Side-chain replacements in a nanobody against a Cobetia ArsR/SmtB family regulator

A glutamine at the end of a helix is the focal point of this site on the target, an ArsR/SmtB family metalloregulatory transcription factor from Cobetia. The starting binder, a 123-residue nanobody, surrounds it with CDR1 and CDR2, while CDR3 covers a neighbouring, largely nonpolar patch.

Target sequence: MTPLQVFKCLAEDTRLTVVQLLAQMEELCVCEFIWLLEQRAMPISQPKVSRHLAQLRDAGLLTSQRRGQWVHYRLAPDLPAWCHQILATLCQANAREVSRWVAWLETMPNRPVRCC

Starting nanobody: QVQLVESGGGLVQAGGSLRLSCAASGSSLNFLPKGWYRQAPGKERELVAAINIADSAKYADSVKGRFTISRDNAKNTVYLQMNSLKPEDTAVYYCNFGLGFFLSSSGDGFAYWGKGTPVTVSS

Structure prediction before any mutation:
Amino acid sequence: MTPLQVFKCLAEDTRLTVVQLLAQMEELCVCEFIWLLEQRAMPISQPKVSRHLAQLRDAGLLTSQRRGQWVHYRLAPDLPAWCHQILATLCQANAREVSRWVAWLETMPNRPVRCC
Amino acid sequence: QVQLVESGGGLVQAGGSLRLSCAASGSSLNFLPKGWYRQAPGKERELVAAINIADSAKYADSVKGRFTISRDNAKNTVYLQMNSLKPEDTAVYYCNFGLGFFLSSSGDGFAYWGKGTPVTVSS
């Protein structure tokens, strides 16, 4: 993957939110992303979130694993060092918001059960 | 160049306590998730504890209630308070700073690793 491909992929609010959350969390499902975006007053349909997640995966930023009927996403384990540094700097620049988003997810009702 | 230096390991009697420290040098890594892994001889490396930007912590089941992870961003340092130590806790302990370190219990994602500090718990 090239830097231009990565920056083009991250030039969207939903995709940018997704990578910042996954930089702090082990893995997340579509319903967790939808729930968080609703808390942020940015409601989004499941097909639109799934399309964003597919774009991130196809760019090599995420991997996915199906567990039963649900797909779980995480940052790709083979990300180059420069990608790691970009994501780390992004989280540092947006630390207040990212910390708030992570804290909100910890309060999600039926979190593992709803996604799986 | 980033270097992680662990300290606080050593020999301790069962039921005792140790506090591990890990300081990062060379750059600020305050907003990376941080964690502690351990590896006993002949065993796979395993996650012990991890902490993220929101101070949300995760622990291995075998250490819950006995170990506490914490961080000090001003010192770019992560700590592991280990209480009620058991012989089964004997291992080399490694600190880790890296994005998505919750993705794998083996820590196979990109991360900065310390060289390890040995902990021995005698019965």
């Amino acid at each position: 993957m090239t830097p231009l491909q990565v920056f083009k992929c991250l030039a969207e609010d939903t995709r940018l939110t997704v990578v910042q959350l996954l930089a702090q969390m082990e893995e997340l499902c579509v319903c967790e992303f939808i729930w968080l975006l609703e808390q942020r007053a940015m409601p989004i349909s499941q097909p639109k979130v799934s399309r964003h997640l597919a774009q991130l995966r196809d760019a090599g930023l995420l991997t996915s694993q199906r567990r039963g009927q649900w797909v779980h996403y995480r940052l790709a384990p083979d990300l180059p060092a420069w990608c790691h540094q970009i994501l780390a700097t992004l989280c540092q620049a947006n630390a207040r918001e990212v910390s708030r988003w992570v804290a909100w997810l910890e309060t999600m009702p039926n979190r593992p059960v709803r996604c799986c | 160049q980033v270097q992680l230096v662990e300290s606080g390991g050593g020999l301790v009697q069962a039921g005792g306590s140790l506090r591990l420290s890990c300081a990062a040098s060379g750059s600020s890594l305050n907003f990376l998730p941080k964690g502690w892994y351990r590896q006993a001889p002949g065993k796979e490396r395993e996650l012990v504890a991890a902490i993220n930007i929101a101070d949300s912590a995760k622990y291995a089941d075998s250490v819950k209630g006995r170990f506490t992870i914490s961080r000090d961003n001003a010192k770019n340092t992560v700590y592991l308070q280990m209480n009620s130590l058991k012989p089964e806790d004997t291992a080399v302990y490694y600190c880790n700073f890296g994005l998505g370190f919750f993705l794998s219990s083996s820590g196979d994602g990109f991360a900065y690793w310390g060289k390890g500090t040995p902990v021995t718990v005698s019965s």

All structures are predictions, and effects on binding are computed from the modelled interfaces rather than measured. Numbering runs sequentially along each chain, not by an antibody scheme, and makes the target's glutamine Q24. Each round alters the working design, the best nanobody up to that point.

In round 1, N52R in CDR2 is predicted to render the binder less potent. N52 rests against target Q24 and hydrogen-bonds to its backbone. The variant cannot be placed reliably, but arginine is probably too long to reproduce that close bond.

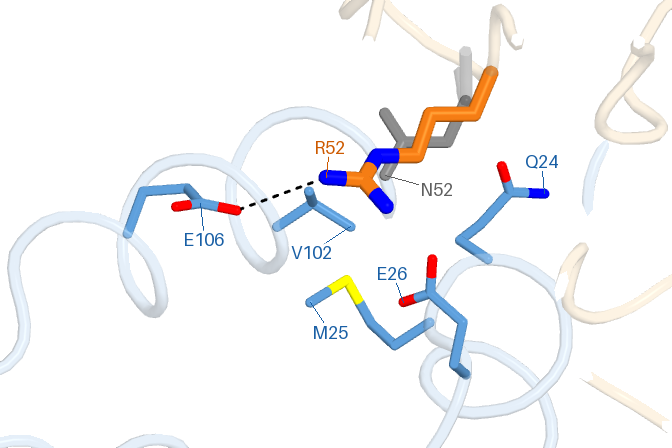
N52R near target Q24, M25 and E26, with the old side chain gray, the new one orange and target residues blue. The close-ups each come from a single predicted structure, whose polar contacts are dashed; some don't hold up in repeat predictions, and the text doesn't count them.

Swapping in L99D in round 2 is expected to leave a far weaker binder. L99, in CDR3, sits among target A23, H84, L87 and A88. No dependable complex emerges with aspartate, plausibly because burying a charge in this patch is costly.

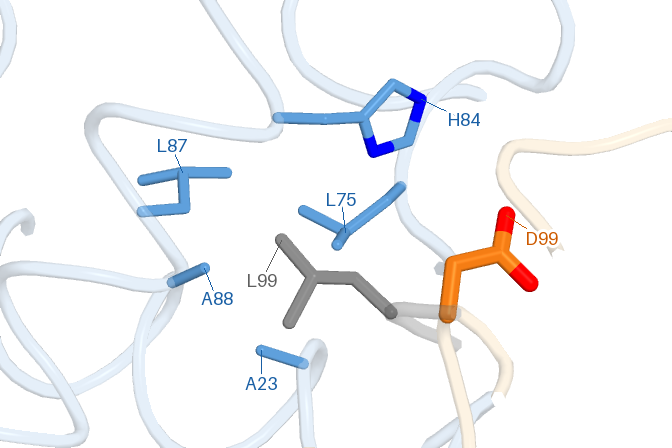
L99D among target A23, H84, L87 and A88.

In round 3, the A54L variant's predicted affinity sinks below that of the working design. A54, in CDR2, lies against the target helix at S99 and V102. Leucine's contacts are uncertain, though room there may be limited.

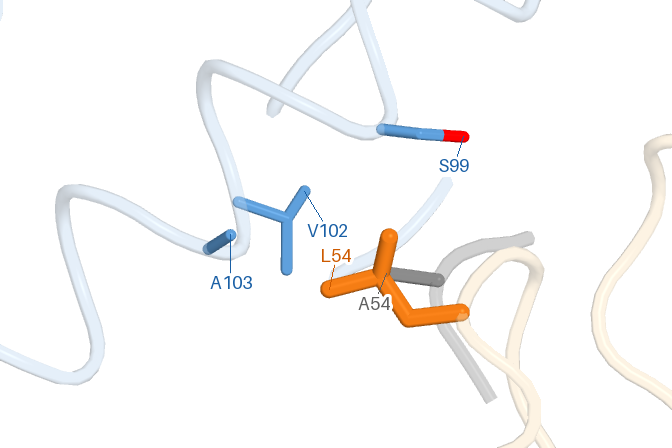
A54L beside target S99, V102 and A103.

In silico, the affinity of round 4's P33S/N52A variant declines sharply. P33, in CDR1, and N52 both touch target Q24, and alanine cannot supply asparagine's side-chain hydrogen bond. The binding mode is unresolved, and neither replacement can be blamed alone.

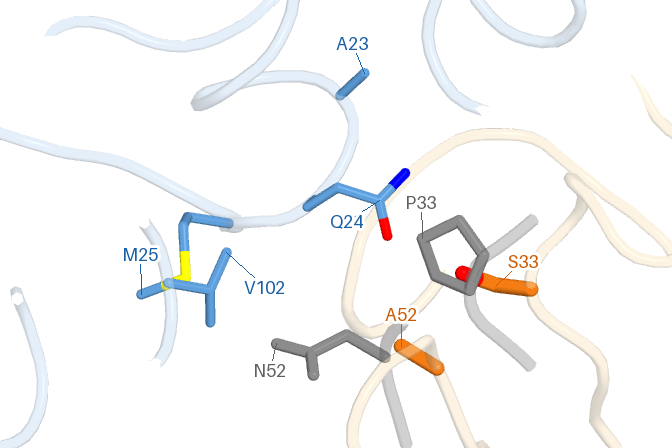
P33S/N52A around target A23, Q24 and M25.

With A54Y in round 5, modelled recognition of the target is far poorer. No trustworthy arrangement replaces alanine's contact with target S99 and V102. Tyrosine fares worse than the smaller leucine, which supports a size limit.

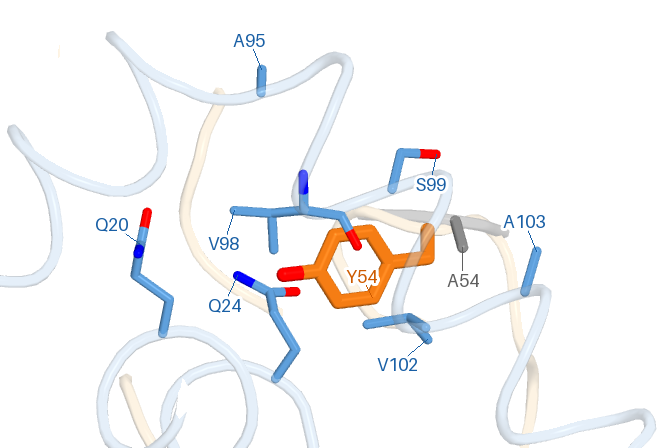
A54Y laid onto the earlier design's pose, near target Q24, S99, V102 and A103.

Relative to the working design, P33Q in round 6 is predicted to bind worse. Proline offers target Q24 a compact nonpolar surface. A longer, polar glutamine may fit poorly there, although the model is too uncertain to show how.

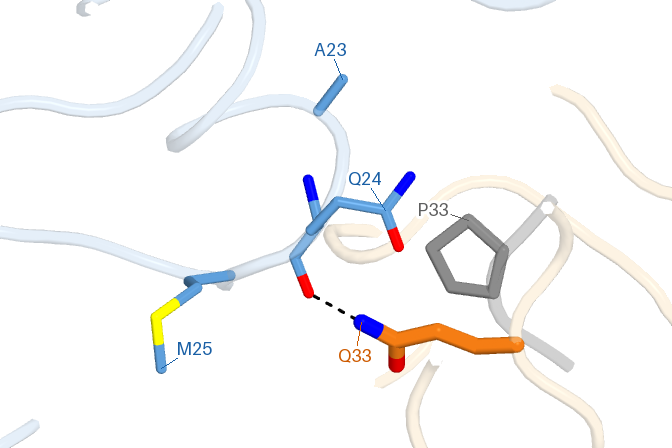
P33Q beside target A23, Q24 and M25.

In round 7, I53Q/F110M/Y112T is expected to render the binder much less potent. In CDR2, I53 bonds through its backbone to target Q24 and nestles against A95, V98 and S99. In CDR3, F110 touches target H84 and Y112 hydrogen-bonds to target Q85. The variant has no reliable placement, and the three effects cannot be separated.

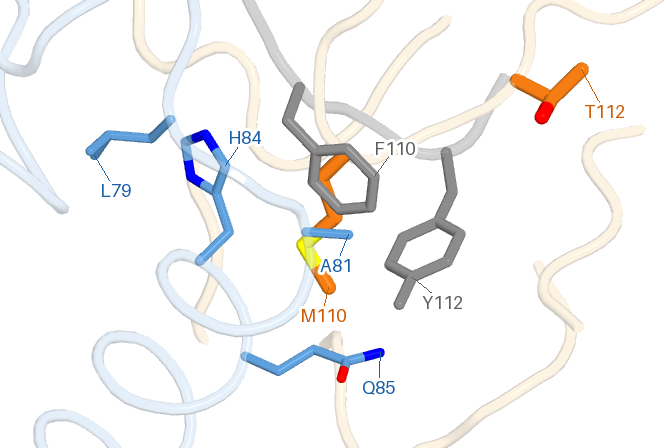
F110M/Y112T near target A81, H84 and Q85.

Swapping G100F/F101I into CDR3 in round 8 yields a stronger predicted binder. F100 keeps glycine's main-chain hydrogen bond with target A23 and adds contact with Q24, M25 and E26. I101 reaches target P77, whereas F101 has no steady partner. Either replacement could supply the gain, and both enter the working design.

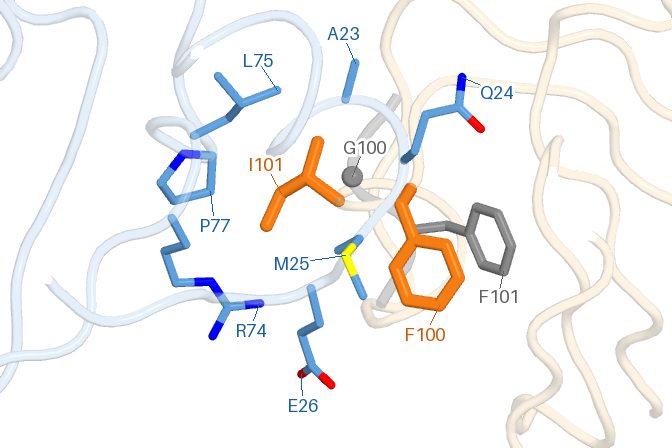
G100F/F101I with target A23, Q24, M25, E26 and P77.

In round 9, the computed affinity of F100G/I101A/S104L falls below that of the working design. Binder positions 100 and 101 lose steady contact, including the bond to target A23, and binder F102 leaves target H84. Previously unengaged position 104 now meets target P77, which suggests that CDR3 shifts to a less useful arrangement.

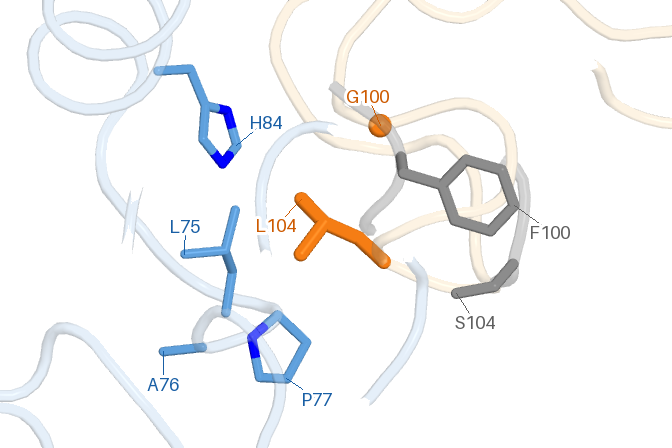
F100G/S104L, with the old binder laid onto the new pose, near target L75, P77 and H84.

In silico, affinity drops steeply for I53S/F102Y/G109S in round 10. Before the change, I53 covers target A95 and V98, while F102 contacts target H84 and G109 grazes it. The new contacts are undetermined, and loss of isoleucine's nonpolar bulk is one possible cause.

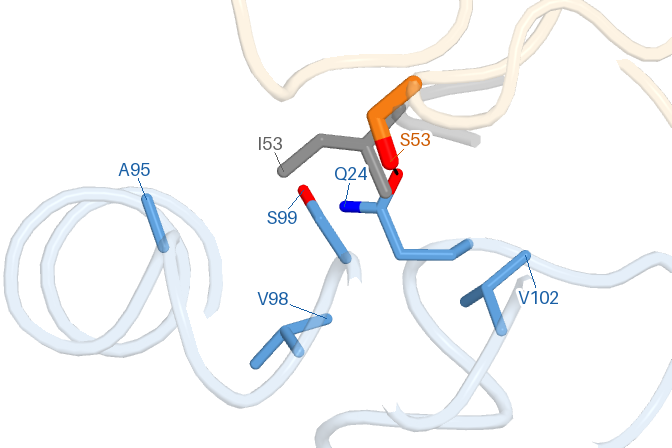
I53S facing target Q24, A95, V98 and S99.

In round 11's F100I/I101E variant, predicted recognition is much poorer. The replacements remove the ring lying along target Q24 to E26 and put a charge where isoleucine meets target P77. That charge may be poorly accommodated, but there is no reliable complex to confirm it.

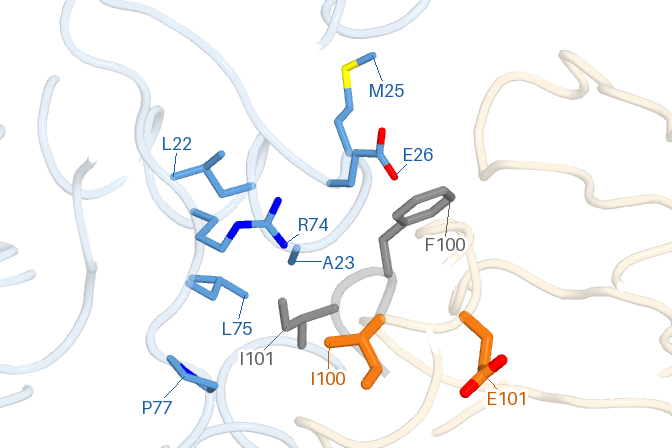
F100I/I101E near target M25, E26, R74 and P77.

Against the working design, I53D/G109S in round 12 is computed to bind far worse. G109 only skims target H84, whereas I53 occupies the helix face at target A95 and V98. The variant's placement is again uncertain. Every polar replacement of I53 accompanies a large loss, suggesting a need for hydrophobicity, although none is tested alone.

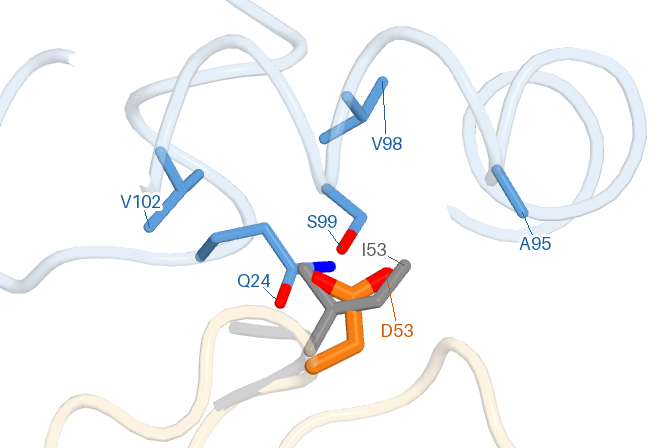
I53D laid onto the earlier design's pose, facing target Q24, A95 and V98.

In round 13, P33A/S104L is predicted to make the binder far less potent. A33 scarcely reaches target Q24, and position 104 has no steady contact before or after. Binder A54 gains target E106, but F31 loses target A88, and I53 loses target A95 and its bond to Q24. A smaller residue at 33 may unsettle the fit around the glutamine, though S104L could contribute.

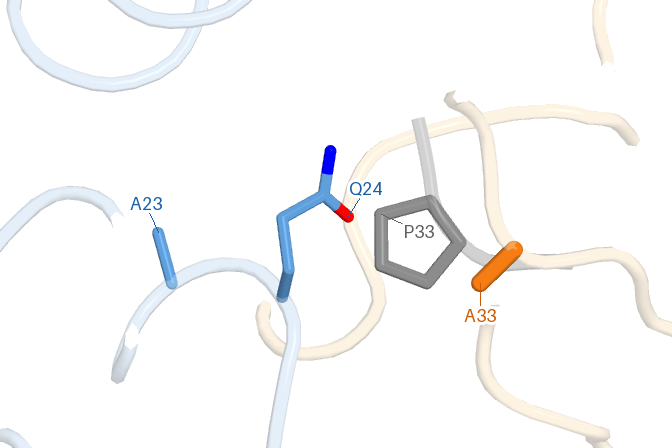
P33A beside target A23 and Q24.

Introducing P33V/A57T/L103P in round 14 leaves a stronger binder in the model. V33 retains proline's contact with target Q24, while positions 57 in CDR2 and 103 in CDR3 remain without steady partners. The contacts do not explain the gain. All three replacements are carried forward.

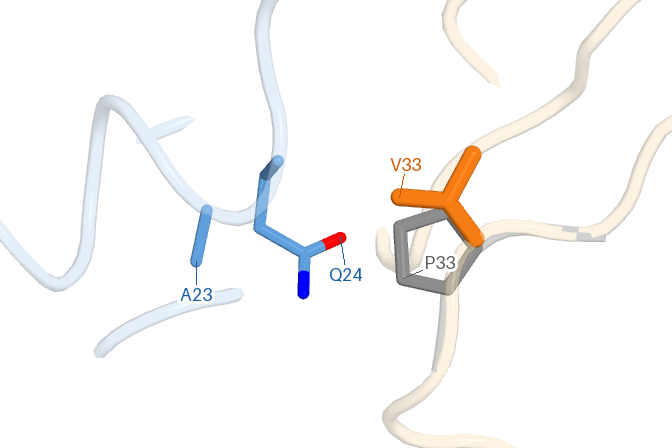
P33V beside target A23 and Q24.

In round 15, the F102E variant's predicted affinity sinks far below that of the working design. F102 now lies against target R74, but glutamate forms no salt bridge there and merely brushes the like-charged target E26. Binder F100 trades target M25, E26 and the A23 hydrogen bond for L75 and H84. The ring at 102 therefore seems to help position CDR3.

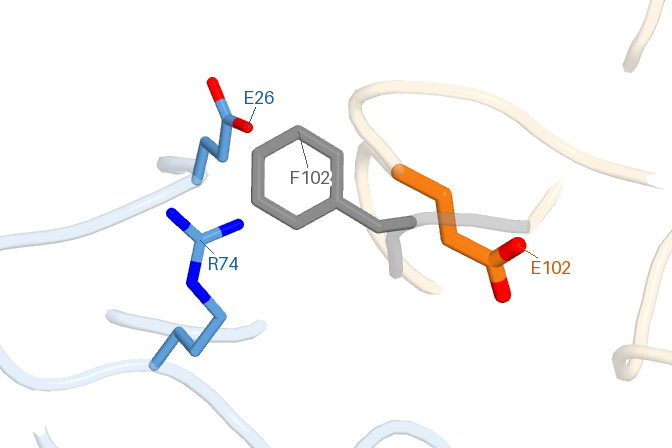
F102E with target E26 and R74.

Computed affinity declines heavily with F31L/L99M in round 16. F31, in CDR1, bonds through its backbone to target Q24 and covers A88, C91 and Q92, next to the patch held by binder L99. Both replacements are hydrophobic, yet no credible complex results, so shape probably matters at one or both positions.

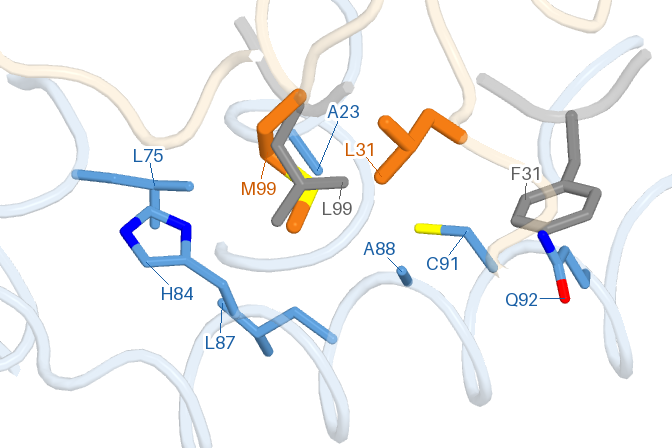
F31L/L99M against target A23, H84, L87, A88, C91 and Q92.

With V33I/S106D in round 17, modelled recognition is far poorer. I33 still meets target Q24, and position 106 in CDR3 stays unengaged. However, binder N52, I53 and S56 lose close packing with target Q24, V98 and E106, respectively. The larger isoleucine may displace CDR2, although an effect of the new charge cannot be excluded.

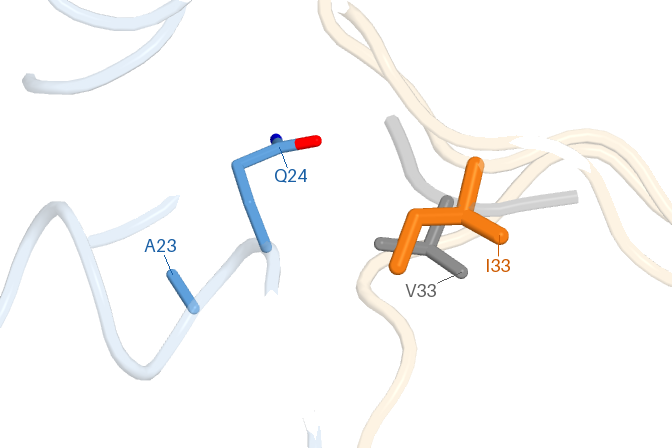
V33I beside target A23 and Q24.

Relative to the working design, F100G in round 18 is predicted to bind better, and it is kept. Glycine preserves the main-chain bond with target A23, while binder I101 takes over target M25 and E26 and binder F102 gains target L75. The ring at 100 is thus dispensable in this background. By inference, round 8's gain may owe more to F101I, and round 9's loss to I101A or S104L.

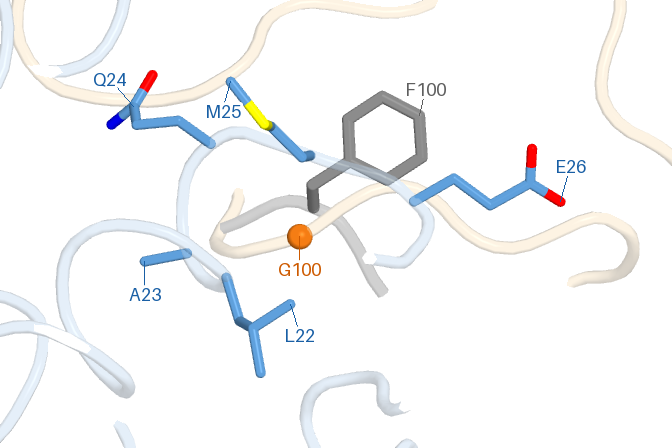
F100G alongside target A23, Q24, M25 and E26.

In round 19, S28G/F110G is expected to leave the binder about equally potent. Position 28, in CDR1, grazes target Q92 either way. G110 gives up phenylalanine's close contact with target P80 and H84 and its backbone bond to H84, and binder I53 loses target V98. A new bond from the backbone of binder L99 to H84 may compensate. The replacements are not adopted.

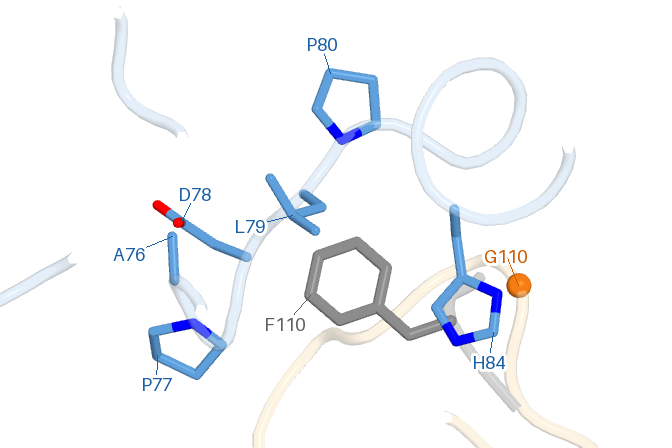
F110G near target P77, P80 and H84.

The best design overall is that of round 18, which differs from the start by P33V/A57T/F101I/L103P. It is predicted to bind far better than the starting nanobody, with a confidently modelled interface.

Final nanobody: QVQLVESGGGLVQAGGSLRLSCAASGSSLNFLVKGWYRQAPGKERELVAAINIADSTKYADSVKGRFTISRDNAKNTVYLQMNSLKPEDTAVYYCNFGLGIFPSSSGDGFAYWGKGTPVTVSS

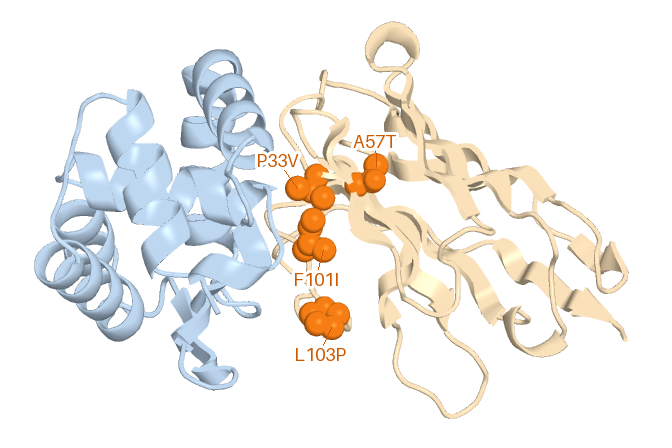
The whole final complex, with the target pale blue, the binder pale orange and side chains that differ from the start as orange spheres.

The predictions favor a binder that closely encloses target Q24, with hydrogen bonds from N52 and the backbones of F31 and I53, and a compact nonpolar residue at 33. Valine or proline serves there, while designs with alanine, serine, glutamine or isoleucine fare worse, mostly alongside other replacements. Along the target helix from A95 to A103, the models prefer hydrophobic I53 and small A54. At the polar margins, binder S56 hydrogen-bonds to target E106 and binder K58 forms a salt bridge with target E26, though neither is varied.

In CDR3, the favored pattern is leucine at 99 for the patch around target L87, glycine at 100 bonding to target A23, isoleucine at 101 against target M25 and E26 with a main-chain bond to M25, and phenylalanine at 102 over target L75 to P77. The ring of binder F110 appears optional. The predictions argue against acidic residues at binder positions 99 and 102, polar residues at 53, bulk at 54, arginine at 52, and reshaping F31 and L99 together.